# Nanobody variants against a DUF2750 domain-containing protein from Bacteroidota

Target: MNQKEIENVVSLEPIERYKYFIKKVADWETFFTILDEDGEYVLSELDDYKLLPLWSAKEYAELCKIGGWEKYTIKELSLDDLEDEIMDFITERDCLINVFPIYDMTGFVVNLQEFTRDLNEELEKIQ

Starting nanobody, numbered sequentially: EVQLVESGGGLVQAGGSLRLSCAASGFAFINYDFGWYRQAPGKQRVVVASITTGGSTDYPDSVKGRFTISRDNAKNTVYLQMNSLKPEDTAVYYCAKLPVFLRRKDHWGQGTQVTVSS

The predicted pose of the binder on its target:
Amino acid sequence: MNQKEIENVVSLEPIERYKYFIKKVADWETFFTILDEDGEYVLSELDDYKLLPLWSAKEYAELCKIGGWEKYTIKELSLDDLEDEIMDFITERDCLINVFPIYDMTGFVVNLQEFTRDLNEELEKIQ
Amino acid sequence: EVQLVESGGGLVQAGGSLRLSCAASGFAFINYDFGWYRQAPGKQRVVVASITTGGSTDYPDSVKGRFTISRDNAKNTVYLQMNSLKPEDTAVYYCAKLPVFLRRKDHWGQGTQVTVSS
Repeated sequence: MNQKEIENVVSLEPIERYKYFIKKVADWETFFTILDEDGEYVLSELDDYKLLPLWSAKEYAELCKIGGWEKYTIKELSLDDLEDEIMDFITERDCLINVFPIYDMTGFVVNLQEFTRDLNEELEKIQ
Repeated sequence: EVQLVESGGGLVQAGGSLRLSCAASGFAFINYDFGWYRQAPGKQRVVVASITTGGSTDYPDSVKGRFTISRDNAKNTVYLQMNSLKPEDTAVYYCAKLPVFLRRKDHWGQGTQVTVSS
């Protein structure tokens, strides 16, 4: 991925980054999140909600390693991991998905049901 | 680990009824669709009922109107009510956790035998 592509995608509005995320994840079946020093998923907060951050590529997650997040580890996940682990984590922690945050700004916030519906719809297009 | 344990099978006369239960553990039950499958001796395993997370149900014509799938999210349990049973309903019945995404496979239990005598 070249630097110009990164700059163009990062400049998109949150909903457009979400659409980009969905297309990339449906195509590559890979996405990224962050772990703390203990290997646990990192959640941020917005109002009374807990948010799990997801990115379509490691390069985008790297842009968020600021303000105390420098020490966090980027973890690659598959659709298998999404179904076997992440969905249950989201439900058990009662959290939302923060899709494609950049720097210190929130991305597109979506619940699990809407997220899985949107991802499945995109997967059906490439089947 | 995903576990699905079927119970409630047995021997019943034609025209009778049975209620199967499927106790689920090891995953967040409310996230998933479920199905009941059956496999008669020498036949392929086929779906006989499905239920979505939202409670919508689907049945093949062979059992429609006789079988009812339901779910209890508080008890993490899936049920199959089977009425007006016929000898051709004789099979091993399996509960299955259905995949959320394409290309994933079902998880299912060890099954419970249902035998319908004429």

All structures and outcomes here were computed predictions; binding was never measured.

## Design 1: p.Tyr32His and p.Phe101Tyr

The predicted outcome of p.Tyr32His with p.Phe101Tyr was a large loss of binding. In the starting nanobody, CDR1 Tyr32 hydrogen-bonded to target Asp88 and the Glu83 backbone, while CDR3 Phe101 lay among target Leu82, Leu119 and Leu123. A shorter ring at 32 or a hydroxyl among leucines could each have been costly, but the variant could not be placed reliably. The start remained the current lead.

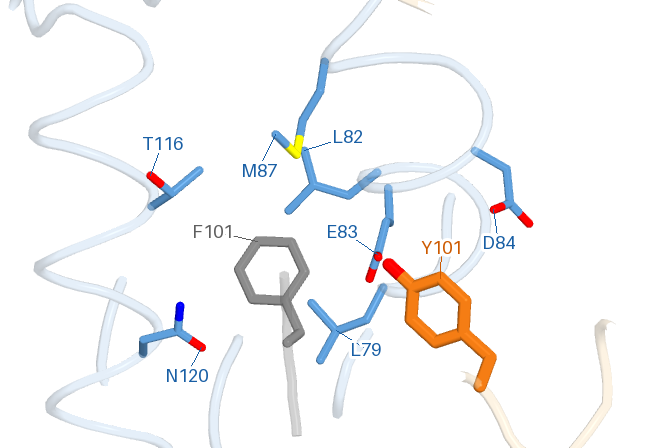
p.Phe101Tyr overlaid on the starting pose near target Leu82, Glu83 and Met87, with the old side chain gray, the new orange and target residues blue. Here and below, any dashes link polar atoms that lie close in one sampled model; only those that persist from model to model count as bonds in the text.

## Design 2: p.Pro99Tyr

With p.Pro99Tyr, the nanobody was expected to bind far less strongly. CDR3 Pro99 had only grazed target Glu83, and the tyrosine variant had no dependable placement. Proline may have mattered more for loop shape than for direct contact.

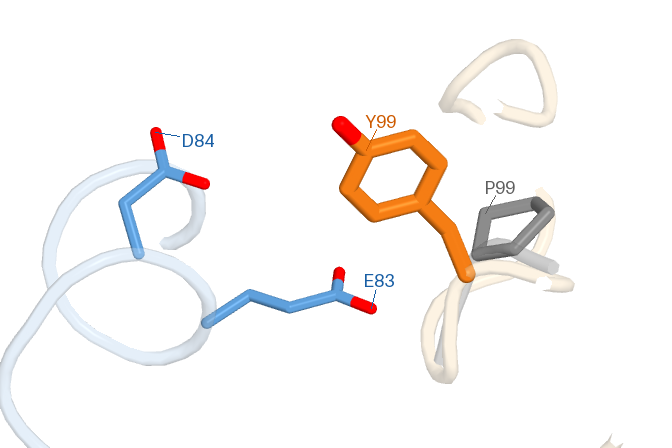
p.Pro99Tyr beside target Glu83 and Asp84.

## Design 3: p.Phe27His and p.Val100Leu

Set against the current lead, the variant with p.Phe27His and p.Val100Leu was inferior in predicted binding. CDR1 Phe27 had brushed target Asp88, whereas His27 made a backbone hydrogen bond to it and reached Thr91 and Glu92. CDR3 Leu100 kept valine's contacts. Elsewhere, binder Glu1 and Lys97 gained polar partners, but binder Ala28 and Ile30 left target Thr91, and binder Asn31 lost its bond to the target's Met87 backbone. This CDR1 rearrangement may have outweighed the gains.

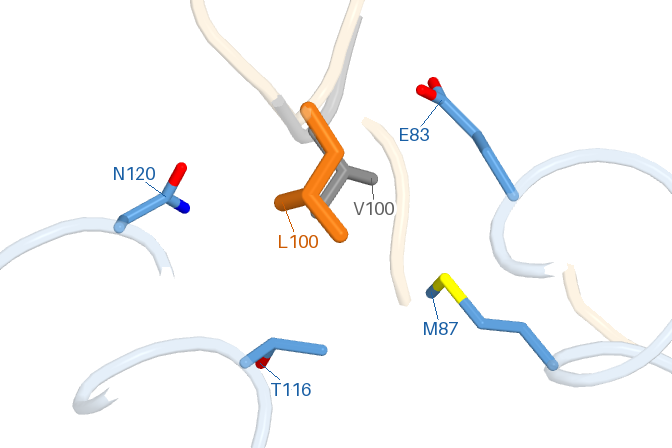
p.Val100Leu among target Glu83, Met87, Thr116 and Asn120.

## Design 4: p.Val100His

For p.Val100His, the computed outcome was a large loss of binding. Binder Val100 had rested against target Glu83, Met87 and Thr116, its backbone hydrogen-bonded to Glu83 and Asn120. No trustworthy complex emerged with histidine, whose polar ring probably fitted this space poorly.

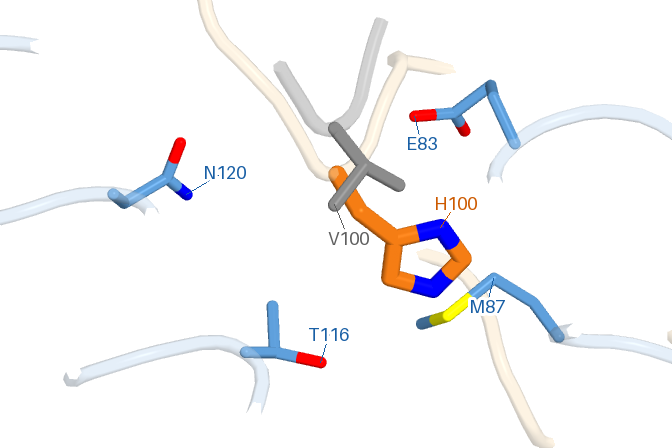
p.Val100His with target Glu83, Met87, Thr116 and Asn120.

## Design 5: p.Phe101Trp and p.Arg104Lys

Changed by p.Phe101Trp and p.Arg104Lys, the nanobody was predicted to bind much more weakly. Binder Phe101 had occupied the leucine-lined patch, and CDR3 Arg104 had formed salt bridges with target Asp80, Glu83 and Asp84. Tryptophan may have been too bulky, and lysine keeps the charge with less hydrogen-bonding capacity. The new pose was uncertain, and neither change was isolated.

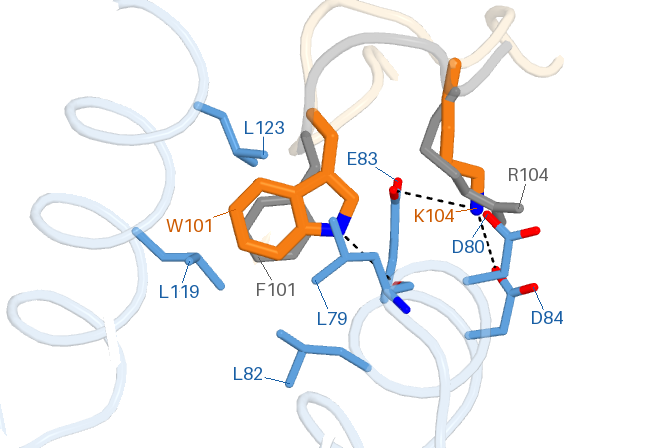
p.Phe101Trp and p.Arg104Lys near target Asp80, Leu82, Glu83, Asp84 and Leu123.

## Design 6: p.Arg104Gly

Compared with the current lead, p.Arg104Gly gave about the same modelled binding and was not kept. Binder Gly104 gave up the salt bridges and only skimmed target Glu83, while binder Ala28 lost its backbone bond to target Asp88. The contacts did not explain this tolerance, although surface salt bridges often add little because water competes for the charges.

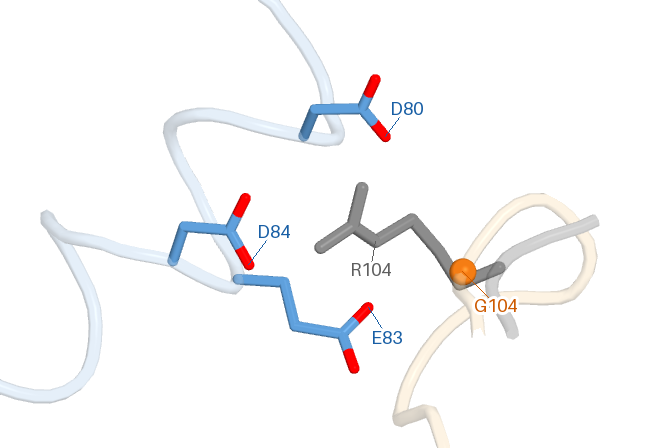
p.Arg104Gly opposite target Asp80, Glu83 and Asp84.

## Design 7: p.Pro99Asn

The predicted result of p.Pro99Asn was a loss of binding. Binder Pro99 had little contact to lose, yet the variant could not be positioned with confidence. As with tyrosine, removing proline's ring may have loosened CDR3, though the penalty was smaller here.

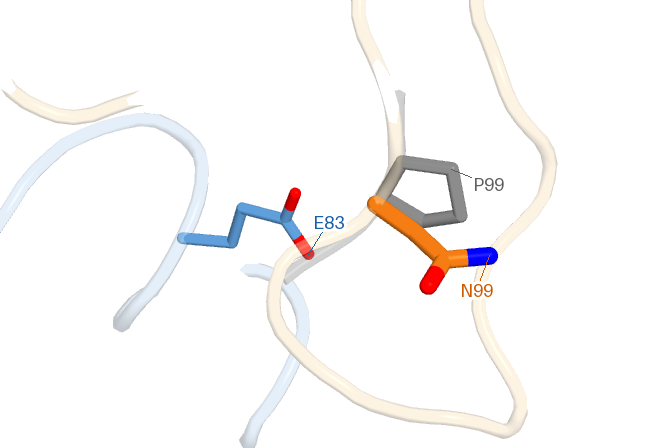
p.Pro99Asn next to target Glu83.

## Design 8: p.Phe101His

Carrying p.Phe101His, the nanobody was expected to bind far less strongly. Binder Phe101 had contacted target Glu83 and Asn120 as well as the leucines; histidine yielded no reliable pose. This single change suggested that the patch needed a hydrophobic side chain, and that an aromatic ring was not enough.

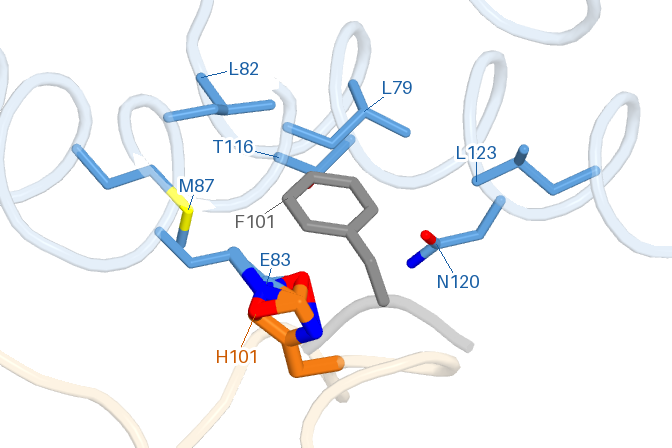
p.Phe101His among target Leu82, Glu83, Asn120 and Leu123.

## Design 9: p.Asn31Phe and p.Phe101His

Against the current lead, p.Asn31Phe with p.Phe101His was far inferior in computed binding. CDR1 Asn31 had hydrogen-bonded to target Asp88, Thr91 and the Met87 backbone, which a phenyl ring cannot do. The new contacts were unresolved, and since binder His101 was already very damaging alone, the share due to Phe31 was unknown.

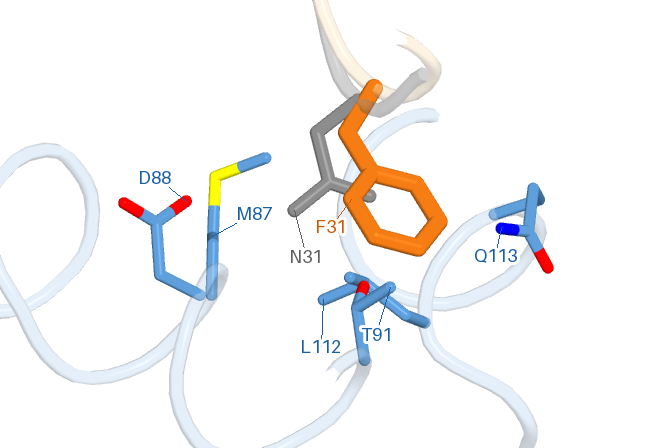
p.Asn31Phe overlaid on the earlier pose near target Met87, Asp88 and Thr91.

## Design 10: p.Asn31Phe and p.Arg104Lys

The modelled outcome of p.Asn31Phe with p.Arg104Lys was a large loss of binding. Both original residues had made polar contacts, and the variant had no credible placement. Because binder position 104 had tolerated even glycine, losing Asn31 seemed the likelier cause, though this was not tested alone.

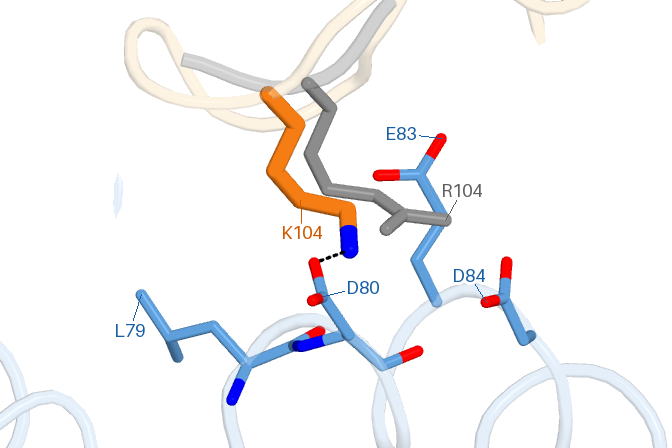
p.Arg104Lys facing target Leu79, Asp80, Glu83 and Asp84.

## Design 11: p.Val100Gln

After p.Val100Gln, the nanobody was predicted to bind far more weakly. Binder Val100 had offered a compact nonpolar surface to target Met87 and Thr116, while glutamine left the complex ill-defined. Together with the histidine result, this suggested that larger polar side chains did not suit the site.

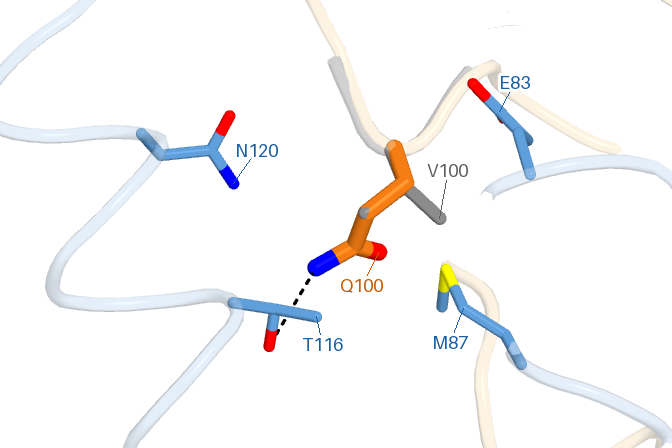
p.Val100Gln near target Glu83, Met87, Thr116 and Asn120.

## Design 12: p.Ala28Val

Set beside the current lead, p.Ala28Val was far superior in predicted binding. CDR1 Val28 kept alanine's backbone bond to target Asp88 and its contact with Asp88 and Thr91, and also reached Glu92. The extra methyl groups probably covered the helix surface better, although binder Val100 lost touch with target Thr116. This design became the current lead.

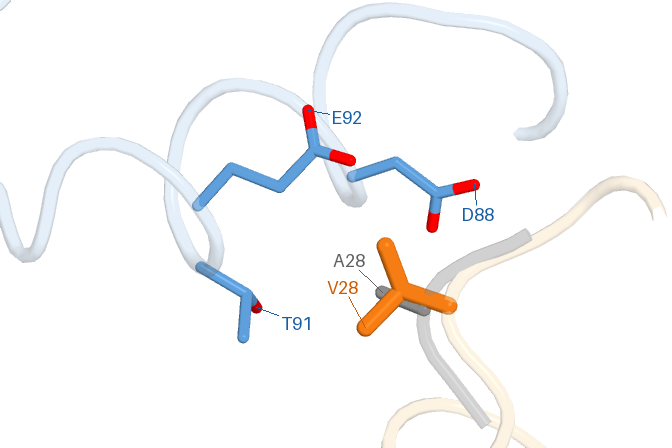
p.Ala28Val against target Asp88, Thr91 and Glu92.

## Design 13: p.Phe27His and p.Arg103Leu

The computed effect of p.Phe27His with p.Arg103Leu was a loss of binding. Binder His27, like phenylalanine, only brushed target Asp88. CDR3 Arg103 had formed a salt bridge with Glu29 in a target loop, whereas Leu103 found no lasting partner. Either change could have been responsible, and neither was kept.

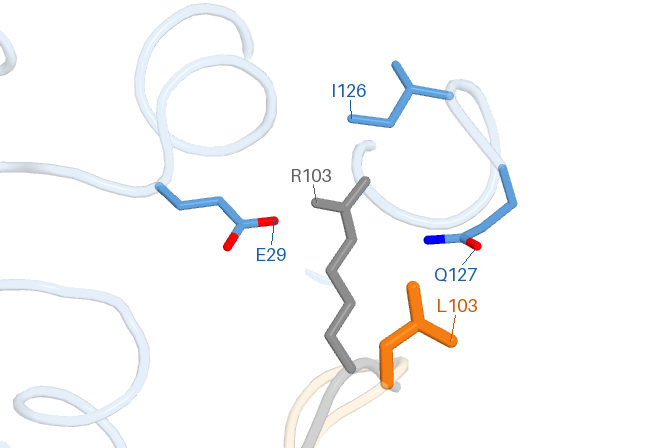
p.Arg103Leu near target Glu29, Ile126 and Gln127.

## Design 14: p.Arg104His

With p.Arg104His, the nanobody was expected to bind about as strongly as before. Binder His104 replaced the salt bridges with hydrogen bonds to target Asp80 and Asp84, and still lay against Asp80 and Glu83. Positive charge again appeared dispensable here, and the current lead was unchanged.

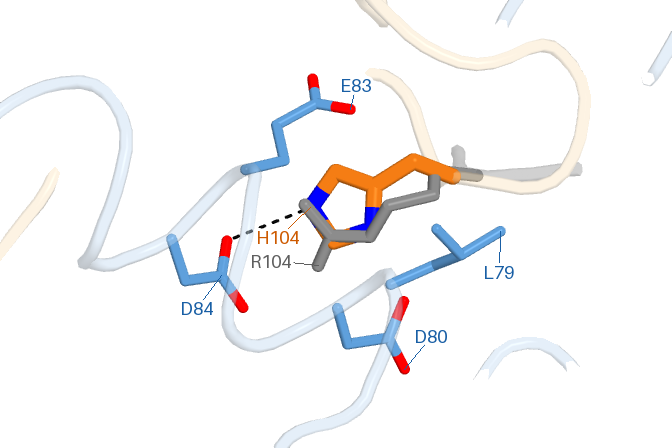
p.Arg104His beside target Asp80, Glu83 and Asp84.

## Design 15: p.Arg103Gly and p.Arg104His

Relative to the current lead, p.Arg103Gly with p.Arg104His was superior in modelled binding. Binder His104 made the same contacts as in design 14, while Gly103 lost the bridge to target Glu29 and had no persistent contact. Since His104 alone had been neutral, the gain pointed to glycine, at least in this pairing. The contacts did not explain it; glycine may have eased backbone strain in CDR3. Both changes joined Val28 in the current lead.

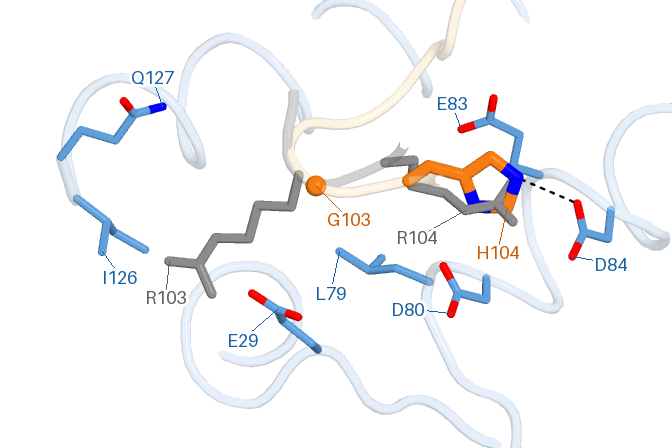
p.Arg103Gly and p.Arg104His with target Glu29, Asp80, Glu83 and Asp84.

## Design 16: p.Phe101Leu and p.His104Arg

The predicted outcome of p.Phe101Leu with p.His104Arg was improved binding. Binder Leu101 kept the backbone bond to target Glu83 and contact with Leu82, Glu83 and Thr116, but no longer reached Met87, Leu119, Asn120 or Leu123. The restored binder Arg104 traded histidine's hydrogen bonds for salt bridges to target Glu29 and Asp80, and also met Leu79.

Nearby, binder Asn31, Tyr32 and Val100 gained contact with target Thr91, Met87 and Thr116, respectively, while binder Val100 and Leu102 stopped leaning on target Glu83 and Gln127. A smaller hydrophobic side chain may have let the loops settle, but the changes were not separated on this background. Both were carried forward.

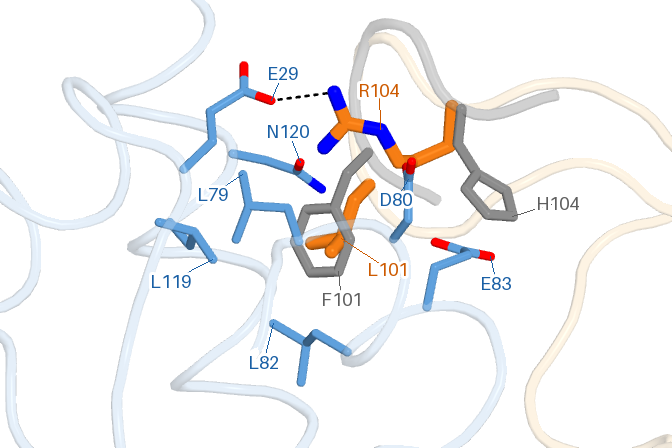
p.Phe101Leu and p.His104Arg among target Glu29, Leu79, Asp80, Leu82 and Glu83.

## Design 17: p.Phe27Arg and p.Asn31Lys

Given p.Phe27Arg and p.Asn31Lys, the nanobody was predicted to bind far less strongly. Binder position 27 stayed marginal, grazing target Glu92 instead of Asp88. Binder Lys31 still touched target Thr91 but lost asparagine's hydrogen bonds, and neighbouring binder Val28, Ile30 and Tyr32 also lost contacts. New polar contacts from binder Lys97 and His107 apparently did not offset the CDR1 disruption. Neither change was kept.

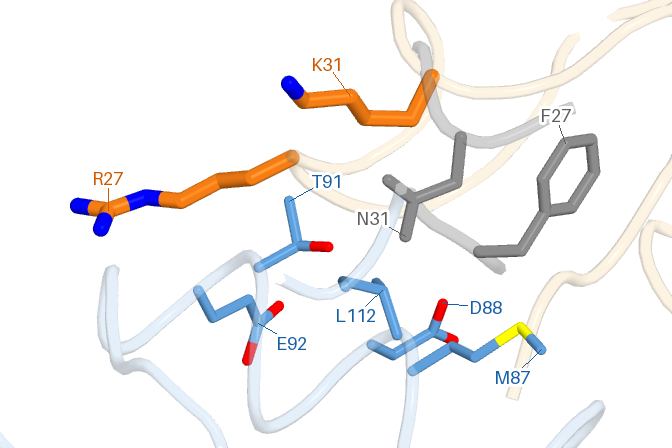
p.Phe27Arg and p.Asn31Lys near target Met87, Asp88, Thr91 and Glu92.

## What the predictions favored

Design 16 was the best overall, with far stronger predicted binding than the start. Its net changes were p.Ala28Val, p.Phe101Leu and p.Arg103Gly.

Final nanobody: EVQLVESGGGLVQAGGSLRLSCAASGFVFINYDFGWYRQAPGKQRVVVASITTGGSTDYPDSVKGRFTISRDNAKNTVYLQMNSLKPEDTAVYYCAKLPVLLGRKDHWGQGTQVTVSS

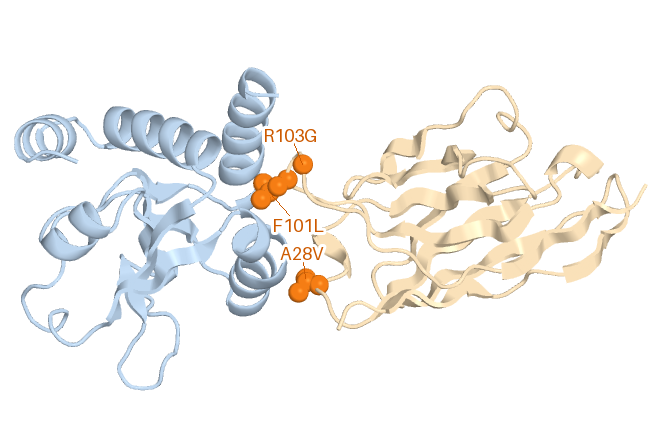
The final complex, with the target pale blue, the binder pale orange and side chains differing from the start as orange spheres.

In CDR1, the predictions favored a small branched hydrophobic residue, Val28, against target Asp88, Thr91 and Glu92, with binder Ile30 alongside. Binder Asn31 and Tyr32 supplied hydrogen bonds to target Asp88 and the helix backbone, and every design replacing either fared far worse.

In CDR3, they favored Pro99 and nonpolar Val100 and Leu101, the latter pair covering target Leu82, Met87 and Thr116 while their backbones bonded to Glu83. Binder Leu102 lay against target Asn120, Leu123 and Glu124. Glycine suited binder position 103, and 104 accepted arginine, histidine or glycine.

The predictions argued against replacing binder Pro99, putting polar side chains at 100 or 101 and, less certainly, enlarging 101. Although the site was acidic, close fit and preserved hydrogen bonds appeared to matter more than positive charge.